Mutating a minibinder against ribonuclease VapC

A tryptophan, large, flat and aromatic, sits on a β-strand in the site that this 75-residue minibinder covers on ribonuclease VapC from Actinomycetes. None of these binders has been made or assayed, so every structure and binding effect is a computed prediction.

Target sequence: MQVVDASAVLDLLLRTPRGERVHALLDRDDVWAPQLVEVEVCSALARLERAGKVSPERLTRAYDSWRTFPYTAVSLSALRDRAWLLRDSVRVVDAFYVAAAVTLGAPLLTSDARLARSPVKGAAILLAQ

Starting binder sequence: NAALRAELRAMDFAELAQDFHSKFPPGADDPDGAPEEFDWRGYRVYARYDVIDPRYVTVEFEVMGIAFERLVELR

Computed backbone of the complex, before any changes:
């Protein structure tokens, strides 16, 4: 059982060098995330498109892969109180991913080094480098 | 935590999706794919076919007061 954040998902979908590391660390049959990940992944893909940083073909492949990405979403209302208590340690958006990891008793897989360095207790954070 | 994780790991999502499929096969008269409510092993489940690819089913369920949603490939 692993919780993933949007950074790890994006690197995987876009097949970056960090995405190769995410793929190597990922338990593909047991992936979990806050439902917020839907917003973050789509928002990031749209920003890359608008900035001209991804070809139309690469964007289409990334989004199609996302549509069928095997994961279990955790409701945000189930996470919000724990995420709120973490607001002094991490950004509130990141706190939902940490809250999911704490709630499930599972590690958080991220490719965001800032999040991996955060002073968080109650969950192991795995950095894909 | 440990109890929640153990219950979630015991859930056979492939079987759940197949049970939905057998009870509610794709119909020509329901293009909206509105979620169907049914009981599976004592769980109250809401499920629907994916709007674009009917090989996939979205299942919504609750364990220990926590709501979850999962996309499951049939078969």
């Amino acid at each position: 059982m692993q919780v993933v954040d949007a950074s790890a998902v994006l690197d995987l979908l876009l097949r970056t060098p960090r995405g190769e590391r995410v793929h190597a660390l990922l338990d593909r049959d047991d992936v979990w995330a806050p439902q917020l990940v839907e917003v973050e992944v789509c928002s990031a893909l749209a920003r890359l498109e608008r900035a001209g940083k991804v070809s139309p073909e690469r964007l289409t492949r990334a989004y199609d892969s996302w549509r069928t990405f095997p994961y279990t979403a955790v409701s945000l209302s189930a996470l919000r109180d724990r995420a709120w208590l973490l607001r002094d340690s991490v950004r509130v958006v990141d706190a939902f991913y940490v809250a999911a990891a704490v709630t499930l008793g599972a590690p958080l897989l991220t490719s965001d080094a800032r999040l991996a360095r955060s002073p968080v207790k109650g969950a192991a954070i795995l950095l894909a480098q | 935590n440990a109890a929640l994780r153990a219950e979630l790991r015991a859930m056979d999502f492939a079987e759940l999706a197949q049970d939905f499929h057998s009870k509610f096969p794709p119909g020509a008269d329901d293009p909206d794919g509105a979620p169907e409510e049914f009981d599976w092993r004592g769980y109250r489940v809401y499920a629907r076919y994916d709007v674009i690819d009917p090989r996939y089913v979205t299942v919504e369920f609750e364990v220990m007061g926590i709501a979850f949603e999962r996309l499951v490939e049939l078969r």

That tryptophan is the target's Trp32, and the binder's Leu8 and Phe68 both rest against it. Leu8 belongs to the binder's first helix, and Phe68 to its fourth strand, which pairs with the target's backbone at Ala73 and Ser75. A binder loop carrying Asp50 and Ile52 meets the target's Arg67. Each mutant is made from the incumbent, the best design so far, and compared with it. All mutations are in the binder.

Mutant 1. Is Leu8 to Pro a neutral change as far as predicted binding goes? Result: No, it is predicted to be highly detrimental. Leu8 lies against the target's Trp32 from within the first helix, whereas the proline mutant has no reliable bound position. Proline lacks the backbone NH that a helix uses for hydrogen bonding, so it probably distorts the helix as well as removing leucine's reach. The starting design remains the incumbent.

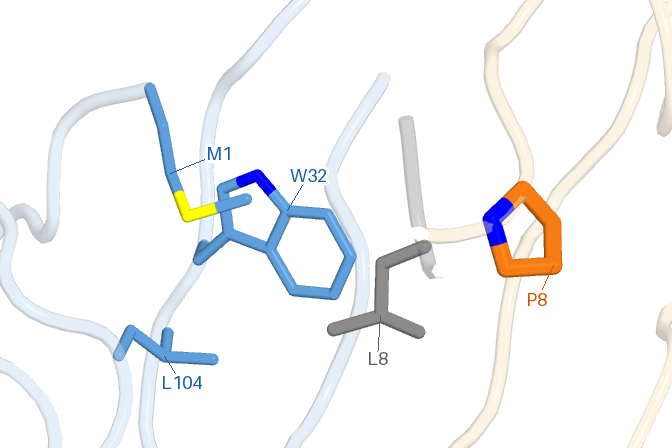
Leu8 to Pro, overlaid on the earlier design's pose near Met1, Trp32 and Leu104, with the old side chain gray, the new one orange and target residues blue. Throughout, dashed lines are the polar contacts of just the one model drawn; the text follows the consensus of the predictions, so the two can differ.

Mutant 2. Gain, loss or no change from Leu4 to Ile? Result: A predicted loss. Leu4, in the first helix, grazes the target's Thr103 and Leu104, while isoleucine grazes only Thr103. Two contacts appear elsewhere, the binder's Leu8 with the target's Met1 and the binder's Phe68 with the target's Leu104, but they do not compensate. The two side chains are equally large, so isoleucine's branch next to the backbone may be the poorer shape here. Leu4 stays.

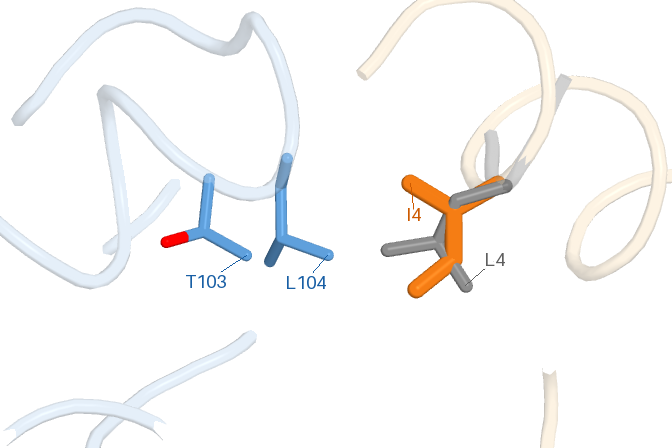
Leu4 to Ile beside the target's Thr103 and Leu104.

Mutant 3. If Tyr46 to Thr is introduced, what happens to binding? Result: Predicted binding increases. Position 46 is on the binder's second strand, and neither residue keeps up any contact with the target, so the contacts do not explain the gain. Threonine is generally well suited to β-strands and may help the binder's own sheet. This mutant becomes the incumbent.

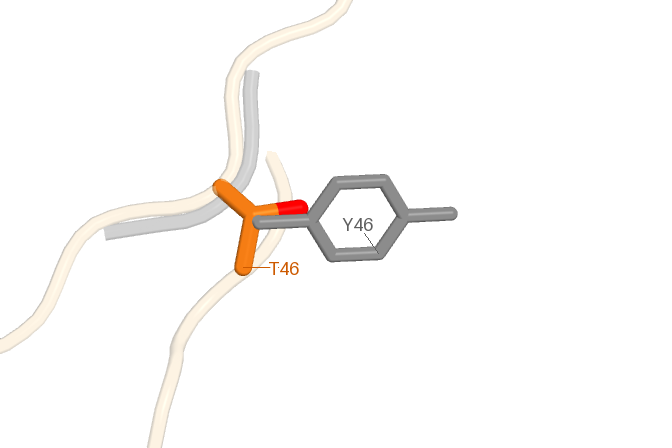
Tyr46 to Thr, with no target residue near enough to be drawn.

Mutant 4. Should Leu16 to Ile go into an affinity-maturation round? Result: Yes; it is predicted to boost binding. This residue in the second helix has no lasting contact with the target before or after the mutation. The benefit is presumably indirect, perhaps from a better fit inside the binder. Ile16 joins Thr46 in the new incumbent.

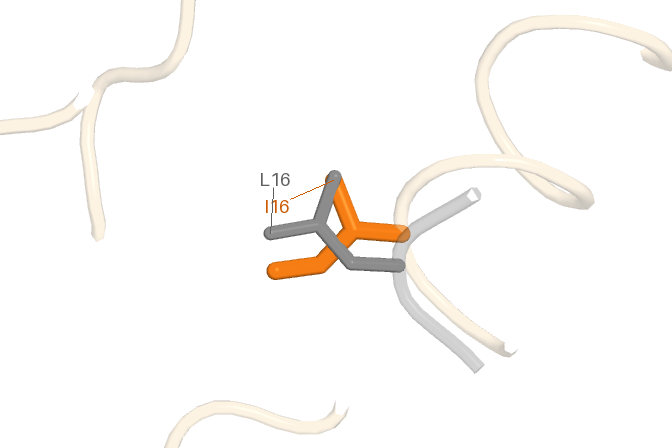
Leu16 to Ile, with no target residue within drawing range.

Mutant 5. Do Phe13 to Leu and Ala14 to Gln together disrupt the binder's association with the target? Result: No, association is predicted to be promoted. Both lie in the second helix. Leucine at 13 brushes the target's Thr72 just as phenylalanine does, and position 14 makes no consistent target contact with either side chain. The visible difference is at the binder's Arg70, which now also lies against the target's Pro70 and Tyr71. A small rearrangement may let that arginine settle more fully, though neither mutation can be credited alone. Both are carried into the new incumbent.

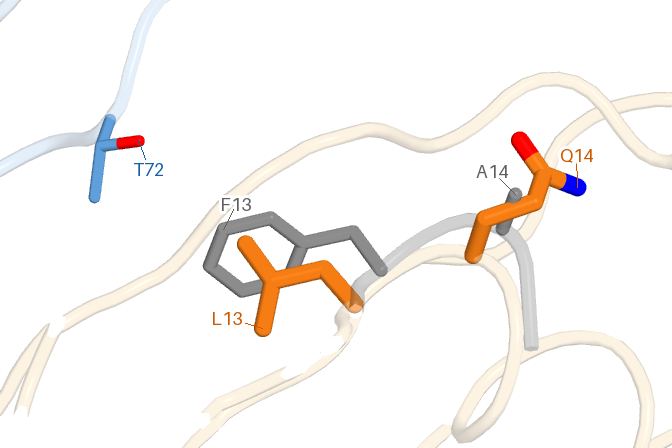
Phe13 to Leu and Ala14 to Gln, shown with the target's Thr72.

Mutant 6. Is Ala67 to Val neutral for predicted binding? Result: Yes, it comes out about neutral. The binder's Ala67, on the fourth strand, hydrogen-bonds through its backbone to the target's Ser75, and valine keeps the same bonds. Because the main chain supplies the contact, a modestly larger side chain appears to make little difference. The incumbent keeps Ala67.

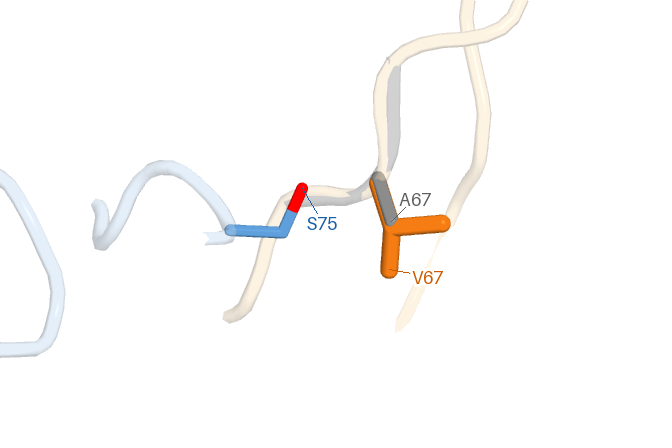
Ala67 to Val next to the target's Ser75.

Mutant 7. Gain, loss or no change from Ile66 to Val combined with Ala67 to Asn? Result: A loss in predicted binding. On the fourth strand, valine still touches the target's Ala78 as isoleucine does, and asparagine retains the backbone bonds to the target's Ser75. With the same partners present, the cause is unclear. Valine is one carbon smaller and may fit less snugly, but this pair alone cannot separate the two effects. Neither mutation is kept.

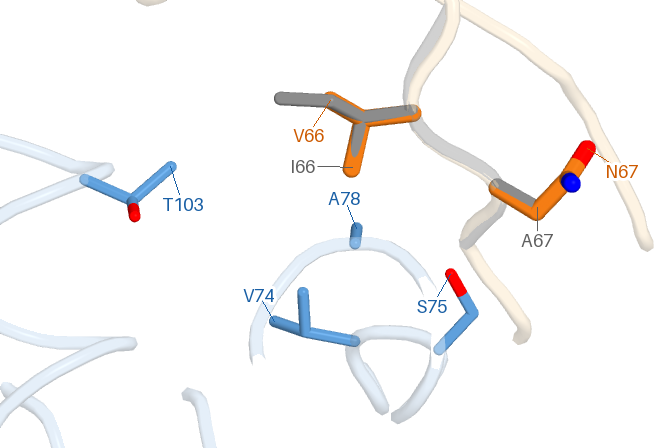
Ile66 to Val and Ala67 to Asn among the target's Val74, Ser75, Ala78 and Thr103.

Mutant 8. What happens to binding when Ala67 to Asn is introduced by itself? Result: Predicted binding stays about where it is. The backbone bonds to the target's Ser75 persist, so this position accepts a polar side chain as well as valine. That points to Ile66 to Val as the likely source of the loss in mutant 7, alone or in combination with the asparagine, and suggests that isoleucine's extra carbon is useful near the target's Ala78. The incumbent is unchanged.

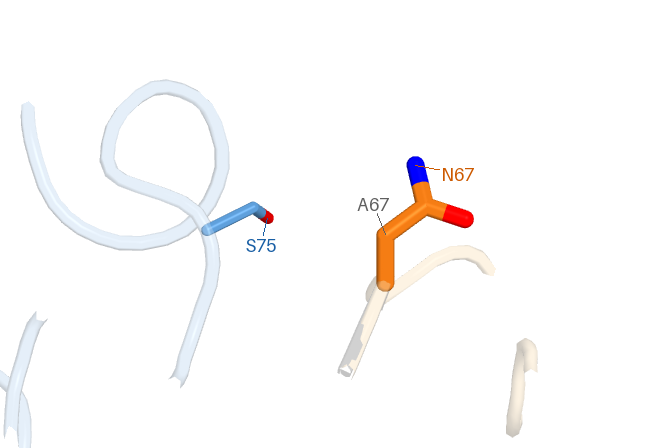
Ala67 to Asn alongside the target's Ser75.

Mutant 9. Does Arg70 to Phe belong in an affinity-maturation round? Result: No; it is predicted to undermine binding severely. From the fourth strand, the binder's Arg70 lies along the target's Pro70, Tyr71 and Thr72 and hydrogen-bonds to Thr72. With phenylalanine, no dependable arrangement of the complex emerges. Arginine offers a flexible hydrocarbon stem and a polar tip, and a rigid ring that cannot donate a hydrogen bond is probably a poor substitute for both. Arg70 is retained.

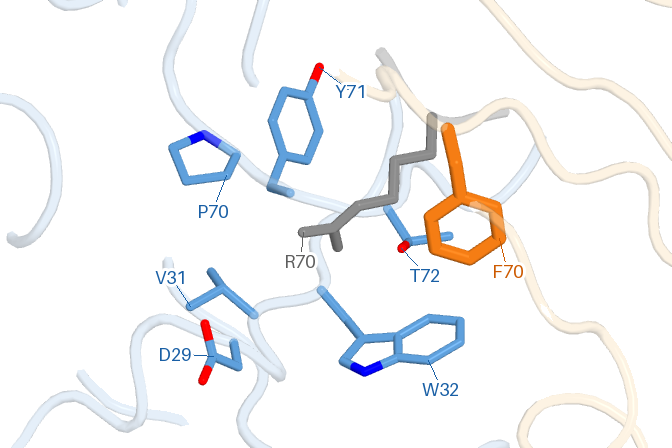
Arg70 to Phe, superimposed on the earlier design's pose, with target residues including Trp32, Pro70, Tyr71 and Thr72.

Mutant 10. Does Phe68 to Tyr disrupt association with the target? Result: Yes, predicted association is weakened. Either ring sits against the target's Trp32, Thr72 and Val74, but with tyrosine the neighboring binder residue, Ala67, loses one of its backbone hydrogen bonds to the target's Ser75. The added hydroxyl may be awkward in this largely nonpolar patch and nudge the fourth strand out of place. The incumbent keeps Phe68.

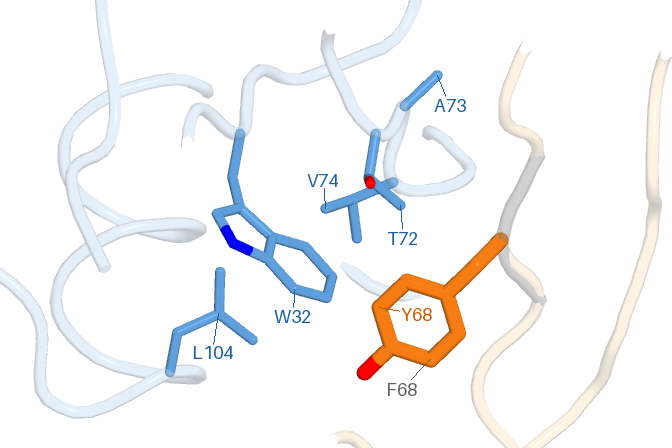
Phe68 to Tyr surrounded by the target's Trp32, Thr72, Ala73, Val74 and Leu104.

Mutant 11. As far as predicted binding goes, is Arg5 to Asp a neutral change? Result: No, it is detrimental in the prediction. Arg5 extends from the first helix to rest on the target's Met1 and Leu104 and to hydrogen-bond with the backbone of Leu104 and Gly105. Aspartate keeps only a glancing touch on Met1. Arginine can donate hydrogen bonds to the carbonyls left free at the end of a helix, as it appears to do here, whereas aspartate is short and negatively charged. Arg5 stays.

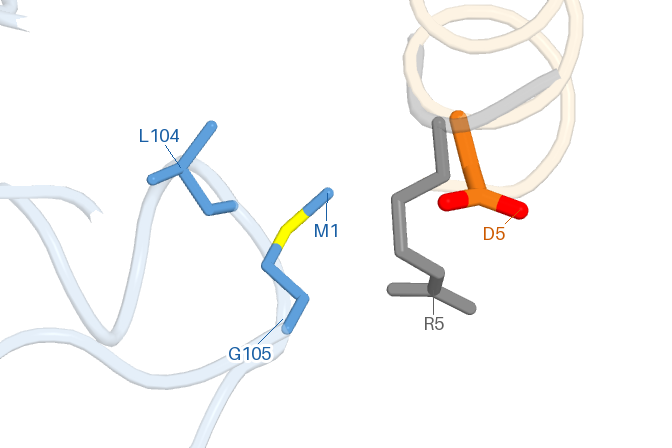
Arg5 to Asp near the target's Met1, Leu104 and Gly105.

Mutant 12. Gain, loss or no change from Leu4 to Asn? Result: A large predicted loss. In the current incumbent, Leu4 sits firmly against the target's Thr103, while asparagine holds no steady contact with the target. The binder's Phe68 picks up the target's Leu104, which again fails to make up the difference. Asparagine is polar and a weak helix former, so together with mutant 2 this suggests that both leucine's hydrophobicity and its shape matter. The mutation is dropped.

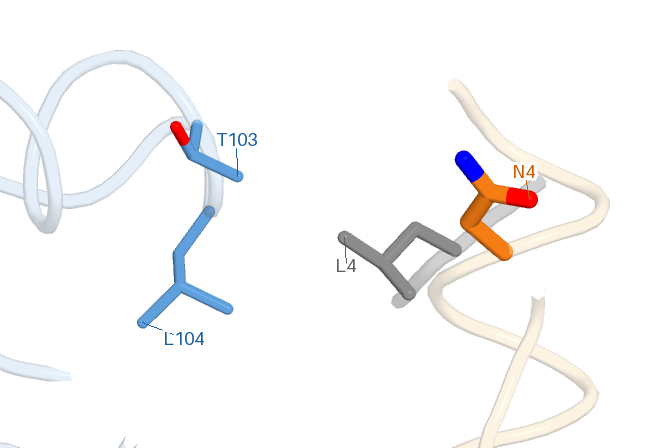
Leu4 to Asn facing the target's Thr103 and Leu104.

Mutant 13. If Leu8 to Val and Ala67 to Phe are introduced together, what happens to binding? Result: Predicted binding decreases. Valine still reaches the target's Trp32, and phenylalanine preserves the backbone bonds to the target's Ser75, so no lost partner accounts for the decline. The shorter valine is a reasonable suspect, since the binder's position 67 has tolerated two other residues. Neither mutation is tried alone, however, and phenylalanine is much bulkier than either of those. The incumbent stands.

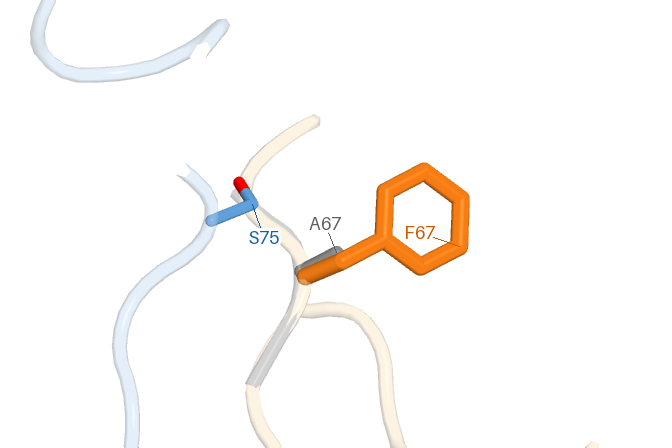
Ala67 to Phe beside the target's Ser75.

Mutant 14. Should Leu71 to Trp go into an affinity-maturation round? Result: No; it is expected to undermine binding badly. The binder's Leu71, on the fourth strand, rests on the target's Thr68. Tryptophan touches both Thr68 and Arg67 of the target, but farther along the strand the binder's Ala67 gives up a backbone hydrogen bond to the target's Ser75. The bulky ring may lever the strand away, so touching more of the target need not mean fitting it better. Leu71 remains.

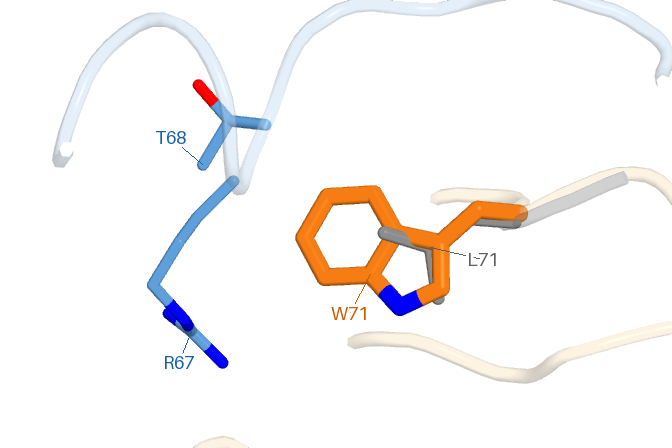
Leu71 to Trp with the target's Arg67 and Thr68.

Mutant 15. Do Leu4 to Val and Asp50 to His together disrupt association? Result: Yes, association is predicted to be severely disrupted. In the incumbent, Leu4 contacts the target's Thr103 and the loop residue Asp50 forms a salt bridge with the target's Arg67. The double mutant cannot be placed on the target with confidence. Valine shortens a side chain that has already proved sensitive, and histidine removes the negative charge facing the arginine. Either or both could be responsible, and neither is kept.

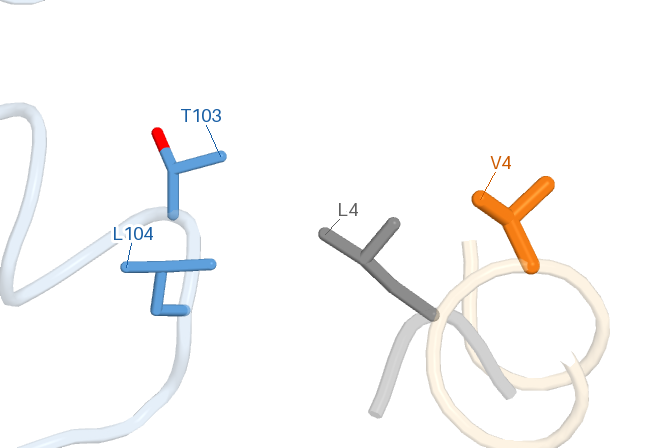
Leu4 to Val, laid over the earlier design's pose, near the target's Thr103 and Leu104.

Mutant 16. Is Ile52 to Thr a neutral change for predicted binding? Result: Yes, it is roughly neutral. From its loop, Ile52 makes a nonpolar contact with the target's Arg67, and threonine replaces this with a hydrogen bond to the same residue. Arginine has both greasy and polar parts, so the two interactions may be of similar value. With no clear advantage for threonine, the incumbent keeps Ile52.

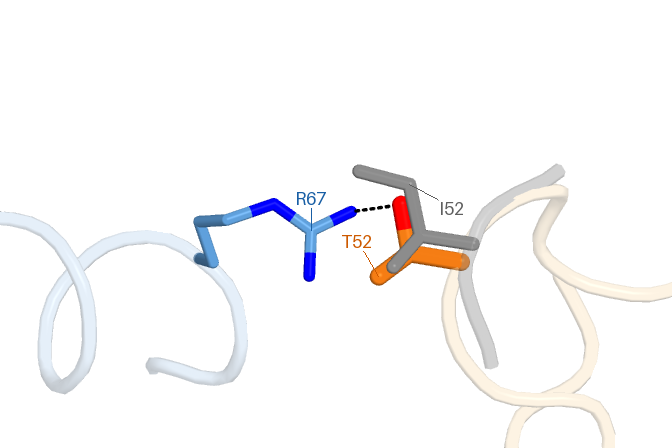
Ile52 to Thr next to the target's Arg67.

Mutant 17. Gain, loss or no change from Leu8 to His? Result: A large loss is predicted. Histidine still lies against the target's Trp32, so the contact alone does not explain the outcome. A likely reason is that a polar, rigid ring is poorly accommodated where the first helix meets this nonpolar surface. Proline and valine (the latter in a double mutant) also fare worse than leucine here, consistent with a need for its size, shape and helix preference. The incumbent is retained.

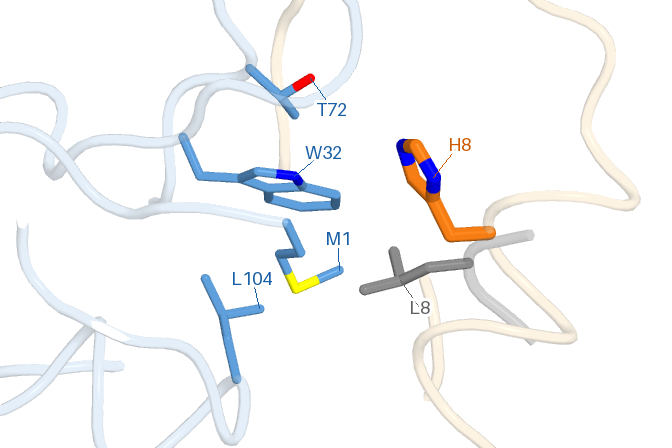
Leu8 to His among the target's Met1, Trp32, Thr72 and Leu104.

The best design overall is mutant 5, which carries Phe13 to Leu, Ala14 to Gln, Leu16 to Ile and Tyr46 to Thr. It is predicted to bind far better than the starting design, and its interface is modelled with confidence.

Final binder sequence: NAALRAELRAMDLQEIAQDFHSKFPPGADDPDGAPEEFDWRGYRVTARYDVIDPRYVTVEFEVMGIAFERLVELR

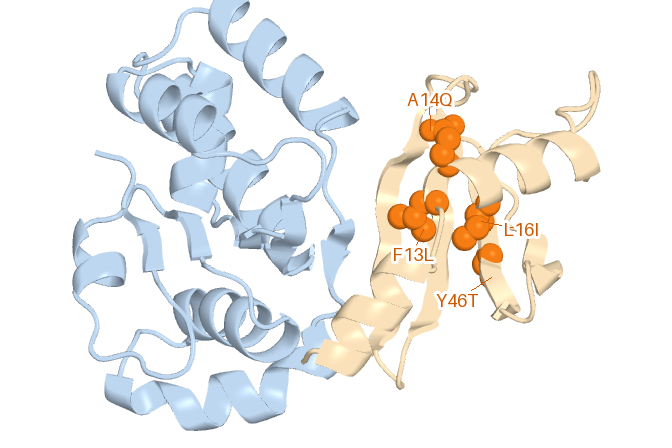
The whole final complex, with the target pale blue, the binder pale orange and the side chains that differ from the start as orange spheres.

The predictions favor a binder that pairs a strand with the target's backbone at Ala73 and Ser75, through binder positions 69 and 67, and covers the target's Trp32 with nonpolar side chains, Leu8 and Phe68. Along that strand they favor isoleucine at 66 against the target's Ala78, arginine at 70 for packing and hydrogen bonding at the target's Thr72, and leucine at 71 against the target's Thr68. In the first helix they favor leucine at 4 on the target's Thr103 and a long hydrogen-bond donor, arginine, at 5 for the backbone of the target's Leu104 and Gly105. The final model also keeps the salt bridge from the binder's Asp50 to the target's Arg67, though its worth is never isolated, and shows the binder's Asn1 bonded to the backbone of the target's Val102.

There is latitude at binder position 67 (alanine, valine or asparagine) and position 52 (isoleucine or threonine). The predictions argue against proline or histidine at 8, isoleucine or asparagine at 4, aspartate at 5, tyrosine at 68, and aromatic rings at 70 or 71. All the predicted gains come from positions with little or no target contact, so the favored approach is to preserve the residues facing VapC and refine the scaffold behind them.